# A nanobody against the core-binding domain of a XerD-like recombinase

The target was the core-binding domain of the XerD-like tyrosine recombinase from Streptococcus pyogenes: MKSYIEPFIASKALSQNSQKAYRYDLQQFCQLVGERVNQDKLLLYQNSIANLSLSAKKRKLSTANQFLYYLY

The starting binder was a nanobody (VHH): EVQLVESGGGVVQPGGSLRLSCAASGFYVSMYSMYWYRQAAGIERELIATIRPFESPKYVDSVKGRFTISRDNSENTMYLQMNSLRAEDTGLYYCARALEYGGPPDYWGQGTLVTVSS

In silico complex, binder last:
């Protein structure tokens, strides 16, 4: 999964600051989820961000969902 | 591919109950904003219930206290429990998914028919 982060970011028309935020979020996501996505790993990820502000949680979920959609 | 399949519709008397199911494939319901809409004949689709990660469910006033939206992550299925049904609840019920949190639907099911008649 990690190897697809840079191709995914390149497929989006993002500012440099947005690219940095996407990269950081997806690196954390891939570290917790690992090579294969499953429901338990996704719940672990959701728990890992649960204490953040609602706006941060929305951004991270939207980024993760767009990346998962890109991979399939 | 992303698919949403509604089931559980039928004919019921006023005051009755039905539970609708929305079986999802191609994505995990736990990660997305999910919606129930309904459409009566000759009227545009109406959003009636919303379930999102990290937030409490939301409902339109006409169904509050009677309908409950939920999801079962292990079955990858969203539900709508409908109690105290009324004739005005008759219509085609759709589940929907939004790619962006709180955003507009990007995928729809084909709908399941609910008829409330005496």
């Amino acid at each position: 999964m990690k190897s697809y982060i840079e191709p995914f970011i390149a497929s989006k028309a993002l500012s440099q600051n947005s690219q940095k935020a996407y990269r950081y979020d997806l690196q954390q996501f891939c570290q917790l989820v690992g090579e294969r996505v499953n429901q338990d790993k996704l719940l672990l990820y959701q728990n890992s961000i649960a204490n953040l502000s609602l706006s941060a949680k929305k951004r991270k979920l939207s980024t993760a969902n767009q990346f998962l959609y890109y991979l399939y | 591919e992303v698919q949403l399949v509604e089931s559980g519709g039928g004919v019921v008397q006023p005051g009755g109950s039905l539970r609708l199911s929305c079986a999802a494939s191609g994505f995990y319901v736990s990660m997305y904003s999910m919606y129930w809409y309904r459409q009566a004949a000759g009227i545009e689709r109406e959003l009636i219930a919303t379930i999102r990660p990290f937030e409490s469910p939301k409902y339109v006033d006409s169904v509050k206290g009677r309908f409950t939206i939920s999801r079962d992550n292990s079955e990858n299925t969203m539900y709508l429990q409908m109690n105290s049904l009324r004739a005005e609840d008759t219509g085609l019920y759709y589940c929907a998914r939004a790619l962006e949190y709180g955003g507009p639907p990007d995928y729809w099911g084909q709908g399941t028919l609910v008829t409330v008649s005496s």

The site was mostly helical, mixing hydrophobic target residues (Leu42, Ile49, Leu54, Leu61) with polar ones (Gln39, Gln46, Ser62, Asn65) and the basic Lys57 and Lys58. Numbering is sequential along each chain, with no antibody scheme applied.

All structures and binding effects described here came from prediction, not from the laboratory. Each mutant was built from, and compared with, the best design so far, called the incumbent.

## Tyr28Phe and Lys58Ile

Binder Tyr28, in CDR1, lay against target Val37, Asn38, Gln39 and Leu42, while the binder's own Lys58, in CDR2, had no stable contact. Swapping both left predicted binding about level, and the starting design stayed. Phe28 kept the same neighbours, suggesting that the hydroxyl was dispensable.

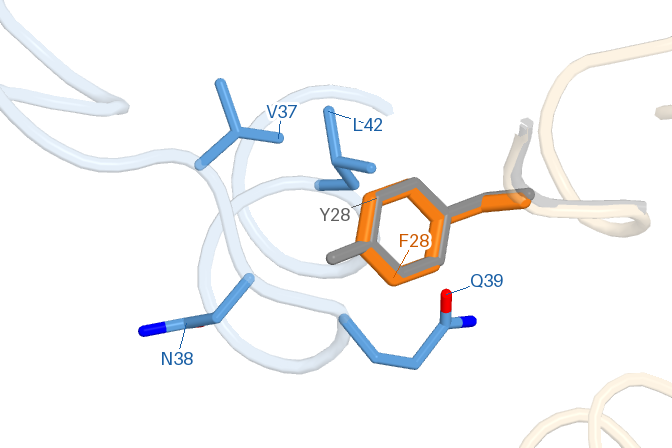
Tyr28Phe is shown with the old side chain gray, the new one orange, and target Val37, Asn38, Gln39 and Leu42 blue. Throughout, dashed lines are the polar contacts of just the one model drawn; the discussion ignores those that don't recur across predictions.

## Gly102Asp

Gly102, in the binder's CDR3, made no lasting contact with the target. Aspartate there brought a predicted gain, and the mutant became the incumbent. Asp102 formed a salt bridge with target Lys58, so charge pairing was the likely cause, although binder Ser30 and Asn73 also gained hydrogen bonds.

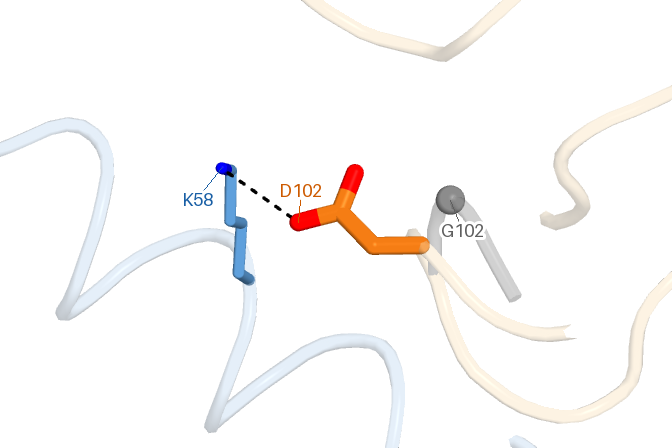
Gly102Asp is shown beside target Lys58.

## Tyr28Phe

This swap removed only the hydroxyl from binder Tyr28, which still met target Val37, Asn38, Gln39 and Leu42. The mutant tied with the incumbent in silico and was set aside. The ring lost touch with Gln39 but kept its other partners.

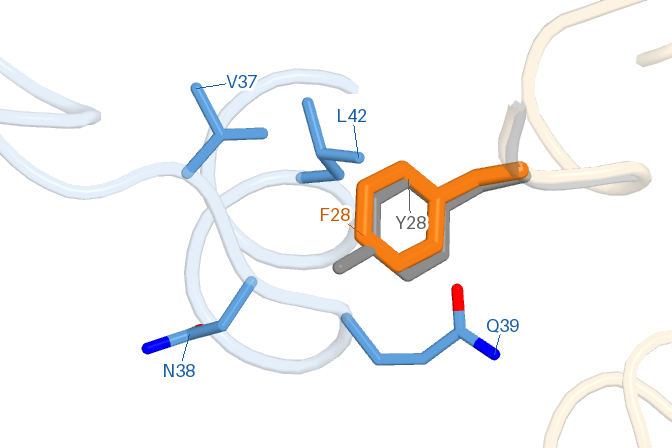
Tyr28Phe appears with target Val37, Asn38, Gln39 and Leu42.

## Tyr28Leu and Leu99Ile

The same binder tyrosine became leucine, while CDR3 Leu99, resting on target Asn65, became isoleucine. Expected affinity hardly moved, and neither swap was kept. Leu28 reached only target Gln39 and Leu42, whereas Ile99 added Gln66 and Tyr69. The swaps may have been individually harmless or may have offset each other.

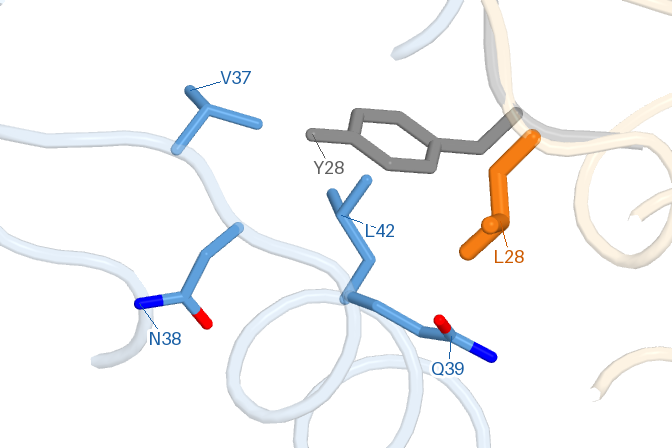
Tyr28Leu is drawn near target Val37, Asn38, Gln39 and Leu42.

## Ser30Tyr and Tyr32His

In CDR1, Ser30 hydrogen-bonded to target Gln46 through both backbone and side chain, and Tyr32 leaned on target Asn65. The double mutant was neutral in silico, so the incumbent stood. Tyr30 lost the side-chain bond but covered target Gln39, Leu42 and Leu43 and bonded to the Gln39 backbone, while His32 bonded to Asn65. These new contacts yielded no net advantage.

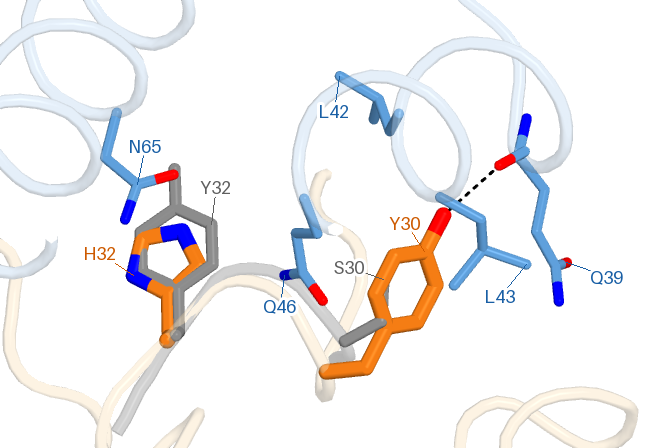
Ser30Tyr and Tyr32His are shown with target Gln39, Leu42, Leu43, Gln46 and Asn65.

## Glu55Val and Asp102Trp

Two acidic binder residues were replaced: CDR2 Glu55, which touched target Leu54, and Asp102, the partner of target Lys58. The result was a predicted loss, and both swaps were dropped. Val55 still met Leu54, and Trp102 lay against Lys58 without pairing its charge. The missing salt bridge was a plausible cause, though the swaps were not separated.

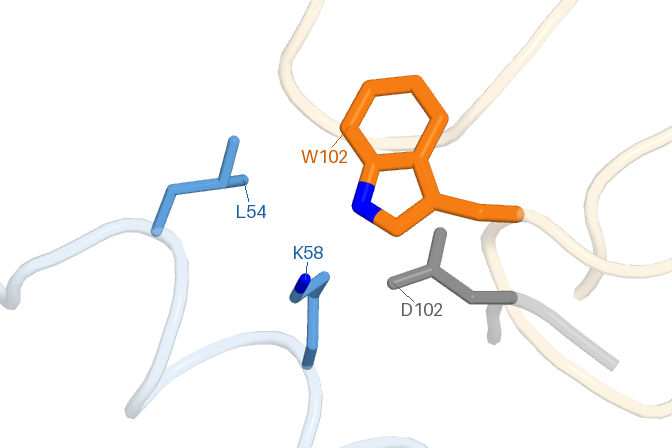
Asp102Trp appears beside target Leu54 and Lys58.

## Ser30Thr

This swap added a methyl group to binder Ser30, the hydrogen-bond partner of target Gln46. The mutant underperformed in silico and was discarded. Thr30 preserved those bonds and also touched target Leu43, so the contacts did not explain the loss.

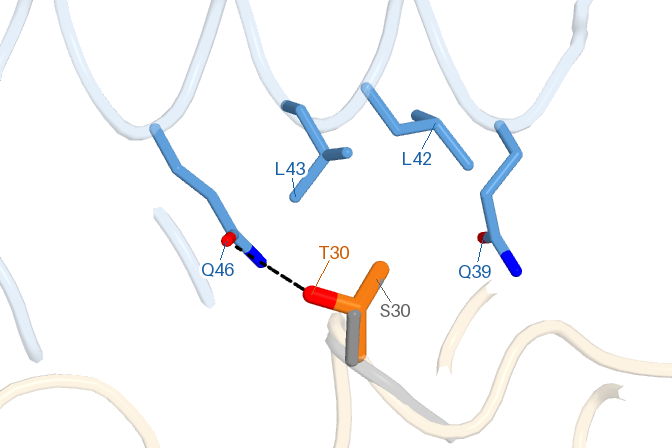
Ser30Thr is shown among target Gln39, Leu42, Leu43 and Gln46.

## Tyr32Leu

Binder Tyr32, whose ring rested on target Asn65, became leucine. No appreciable change in affinity was predicted, and the tyrosine stayed. Leu32 also met Asn65, suggesting that an aliphatic side chain sufficed in this background.

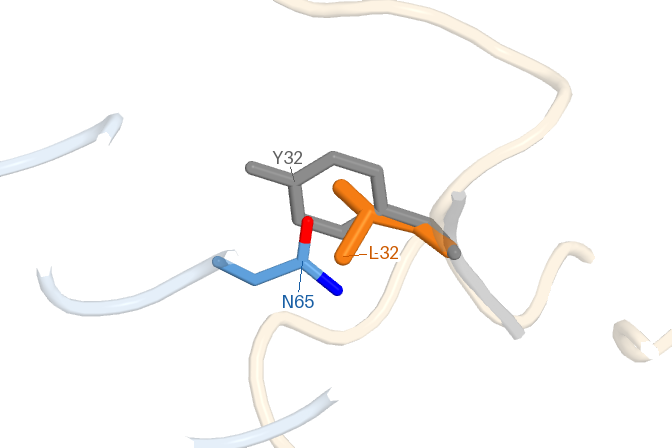
Tyr32Leu is drawn next to target Asn65.

## Tyr28Phe and Gly103Ser

Binder Tyr28, on the target patch around Val37 and Leu42, was swapped together with CDR3 Gly103, which had no stable contact. This mutant outperformed the incumbent in silico and replaced it. Phe28 touched target Val37, Gln39 and Leu42, while Ser103 found no lasting partner. Because Tyr28Phe alone had been neutral, the serine probably mattered, by itself or with Phe28. It may have restrained the loop, but the contacts gave no clear explanation.

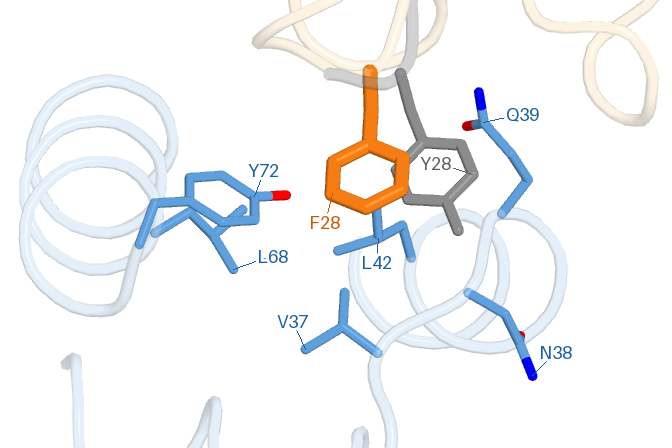
Tyr28Phe is shown with target Val37, Asn38, Gln39, Leu42, Leu68 and Tyr72.

## Phe54Trp

Phe54, in the binder's CDR2, sat among target Gln46, Ile49, Lys57 and Leu61. Tryptophan there was expected to enhance affinity and was carried forward. Trp54 kept those neighbours, reached Ala50 and hydrogen-bonded to the Gln46 backbone. The indole probably suited this largely nonpolar surface by offering both a broader ring and an NH donor.

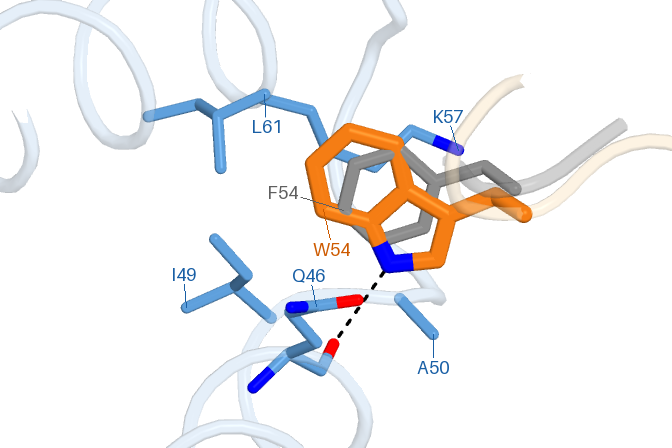
Phe54Trp appears among target Gln46, Ile49, Ala50, Lys57 and Leu61.

## Trp54Phe and Lys58Tyr

Binder Trp54, bonded to target Gln46, reverted to phenylalanine, and binder Lys58, still without a partner, became tyrosine. A predicted loss followed, leaving the incumbent in place. Phe54 gave up the hydrogen bond and target Ala50, while Tyr58 made no stable contact. Given the preceding mutant, the reversion was the likelier cause.

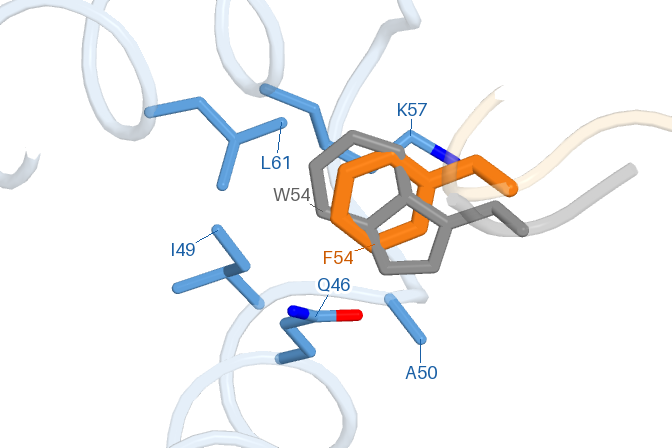
Trp54Phe appears among target Gln46, Ile49, Ala50, Lys57 and Leu61.

## Met31Tyr

Met31, in CDR1, lay between target Leu42, Gln46, Leu61 and Asn65, with its backbone bonded to Asn65. Tyrosine was expected to reduce affinity sharply and was rejected. Tyr31 additionally reached target Leu68 and bonded to Gln46 and Asn65, but neighbouring binder Ser30 lost its bonds to Gln39 and Gln46. The rigid ring may have displaced a loop that flexible methionine allowed to settle.

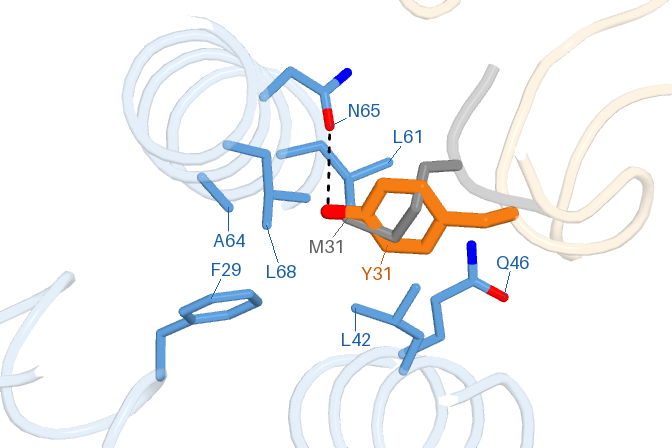
Met31Tyr is shown with nearby target residues including Leu42, Gln46, Leu61, Asn65 and Leu68.

## Glu100Asn

In the incumbent, CDR3 Glu100 hydrogen-bonded to target Ser62. The asparagine mutant performed about equally in silico and was not adopted. Asn100 only grazed Ser62, which implied that neither the bond nor the charge was essential.

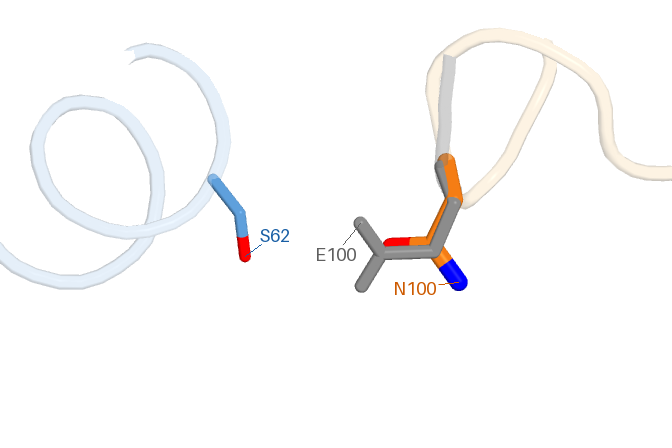
Glu100Asn is drawn beside target Ser62.

## Ser30Tyr

Binder Ser30, now bonded to target Gln39 and through its backbone to Gln46, became tyrosine with no accompanying swap. The mutant underperformed in silico, so serine remained. Tyr30 kept the backbone bond and touched target Leu43, but both it and framework Asn73 lost hold of Gln39. That may explain the contrast with the earlier neutral double mutant, in which Tyr30 engaged Gln39.

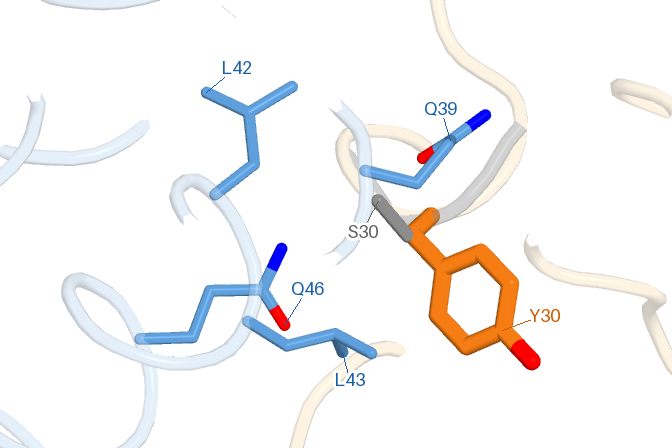
Ser30Tyr is shown with target Gln39, Leu42, Leu43 and Gln46.

## Glu100Thr

Threonine replaced binder Glu100, the partner of target Ser62. The predicted loss was large, and the swap was dropped. Thr100 pressed against target Ser62 and Gln66 without the hydrogen bond, and binder Trp54 lost its bond to Gln46. Since asparagine had been tolerated, branching close to the backbone was a likelier culprit than the missing charge.

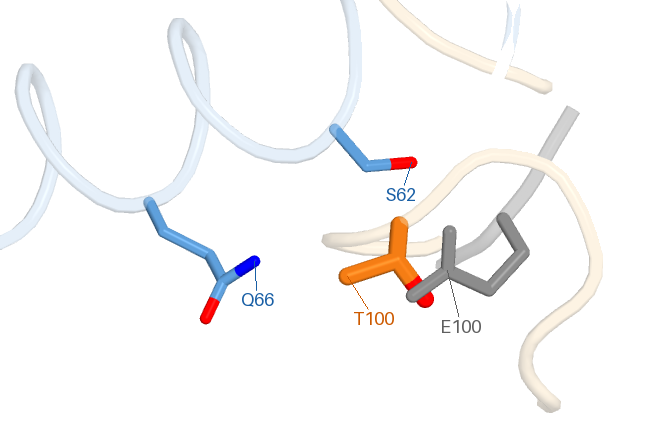
Glu100Thr appears next to target Ser62 and Gln66.

## Asp102Gly

Binder Asp102, salt-bridged to target Lys58, returned to glycine. The mutant underperformed severely in silico and was discarded. It could not be placed reliably on the target, consistent with the salt bridge acting as an anchor, although glycine may also have loosened the loop.

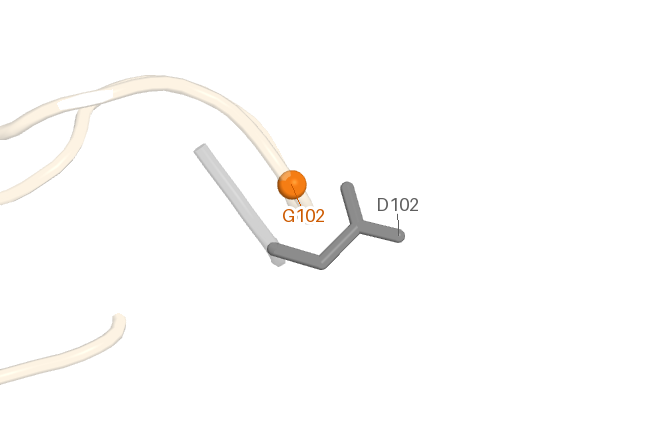
Asp102Gly is shown with the old binder laid onto the new pose and no target residue near enough to draw.

## Tyr32Leu

Binder Tyr32, still against target Asn65, again became leucine, now alongside Phe28, Trp54 and Ser103. The swap was expected to reduce affinity and was not kept. Leu32 still met Asn65, while binder Asn73 lost its backbone bond to target Gln39. The earlier neutral result suggested a dependence on background that the local contacts did not explain.

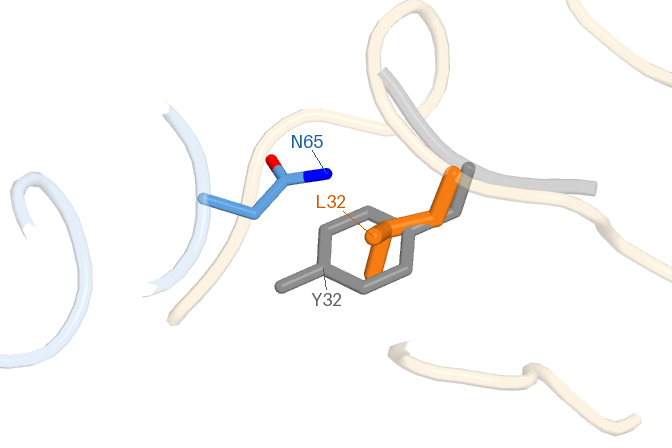
Tyr32Leu is shown against target Asn65.

## Phe28Tyr and Glu100Ile

Binder Phe28 touched target Val37, Gln39 and Leu42, and binder Glu100 bonded to Ser62. Swapping both produced a large predicted loss, and the incumbent stood. No dependable binding arrangement emerged. Isoleucine, branched like threonine, was the stronger suspect because earlier designs had accommodated Tyr28, but it was not tested alone.

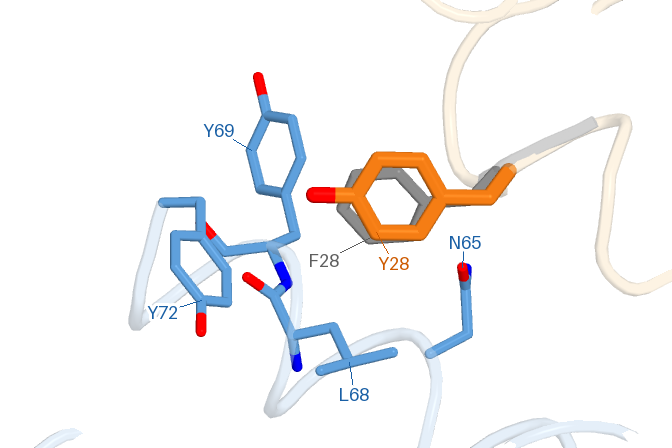
Phe28Tyr is shown near target Asn65, Leu68, Tyr69 and Tyr72, with the old binder laid onto the new pose.

## The design and the target's preferences

The best design combined Tyr28Phe, Phe54Trp, Gly102Asp and Gly103Ser, with a confidently modelled interface and a large predicted gain over the start: EVQLVESGGGVVQPGGSLRLSCAASGFFVSMYSMYWYRQAAGIERELIATIRPWESPKYVDSVKGRFTISRDNSENTMYLQMNSLRAEDTGLYYCARALEYDSPPDYWGQGTLVTVSS

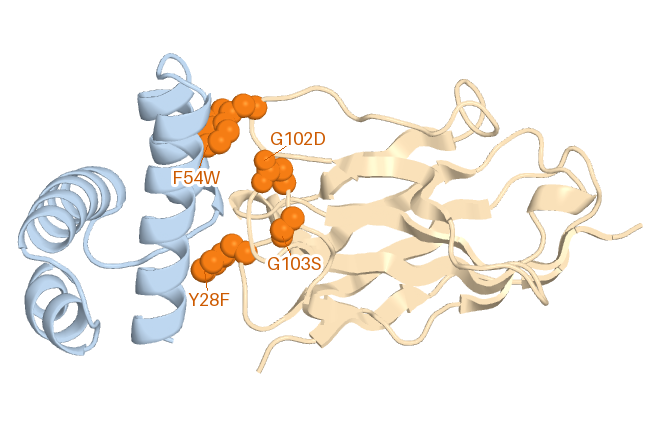
The whole complex is shown with the target pale blue, the binder pale orange and the changed side chains as orange spheres.

The predictions most clearly favored an aspartate at binder position 102, paired with target Lys58, and a tryptophan at 54, covering the surface around target Ile49 and Leu61 while bonding to the Gln46 backbone. In CDR1 they favored a small serine at 30, facing the target's glutamines, and a flexible methionine at 31. Position 28 accepted either phenylalanine or tyrosine, and tyrosine was the safer choice at 32. In CDR3, position 100 accepted polar glutamate or asparagine, and Ser103 seemed to help indirectly. Tyr101 rested on target Leu54 and Lys58 but was never varied.

The predictions disfavored losing the charge at 102, placing tyrosine at 31, enlarging residue 30 on its own and, apparently, beta-branching at 100. Extra contacts alone did not reliably improve predicted binding.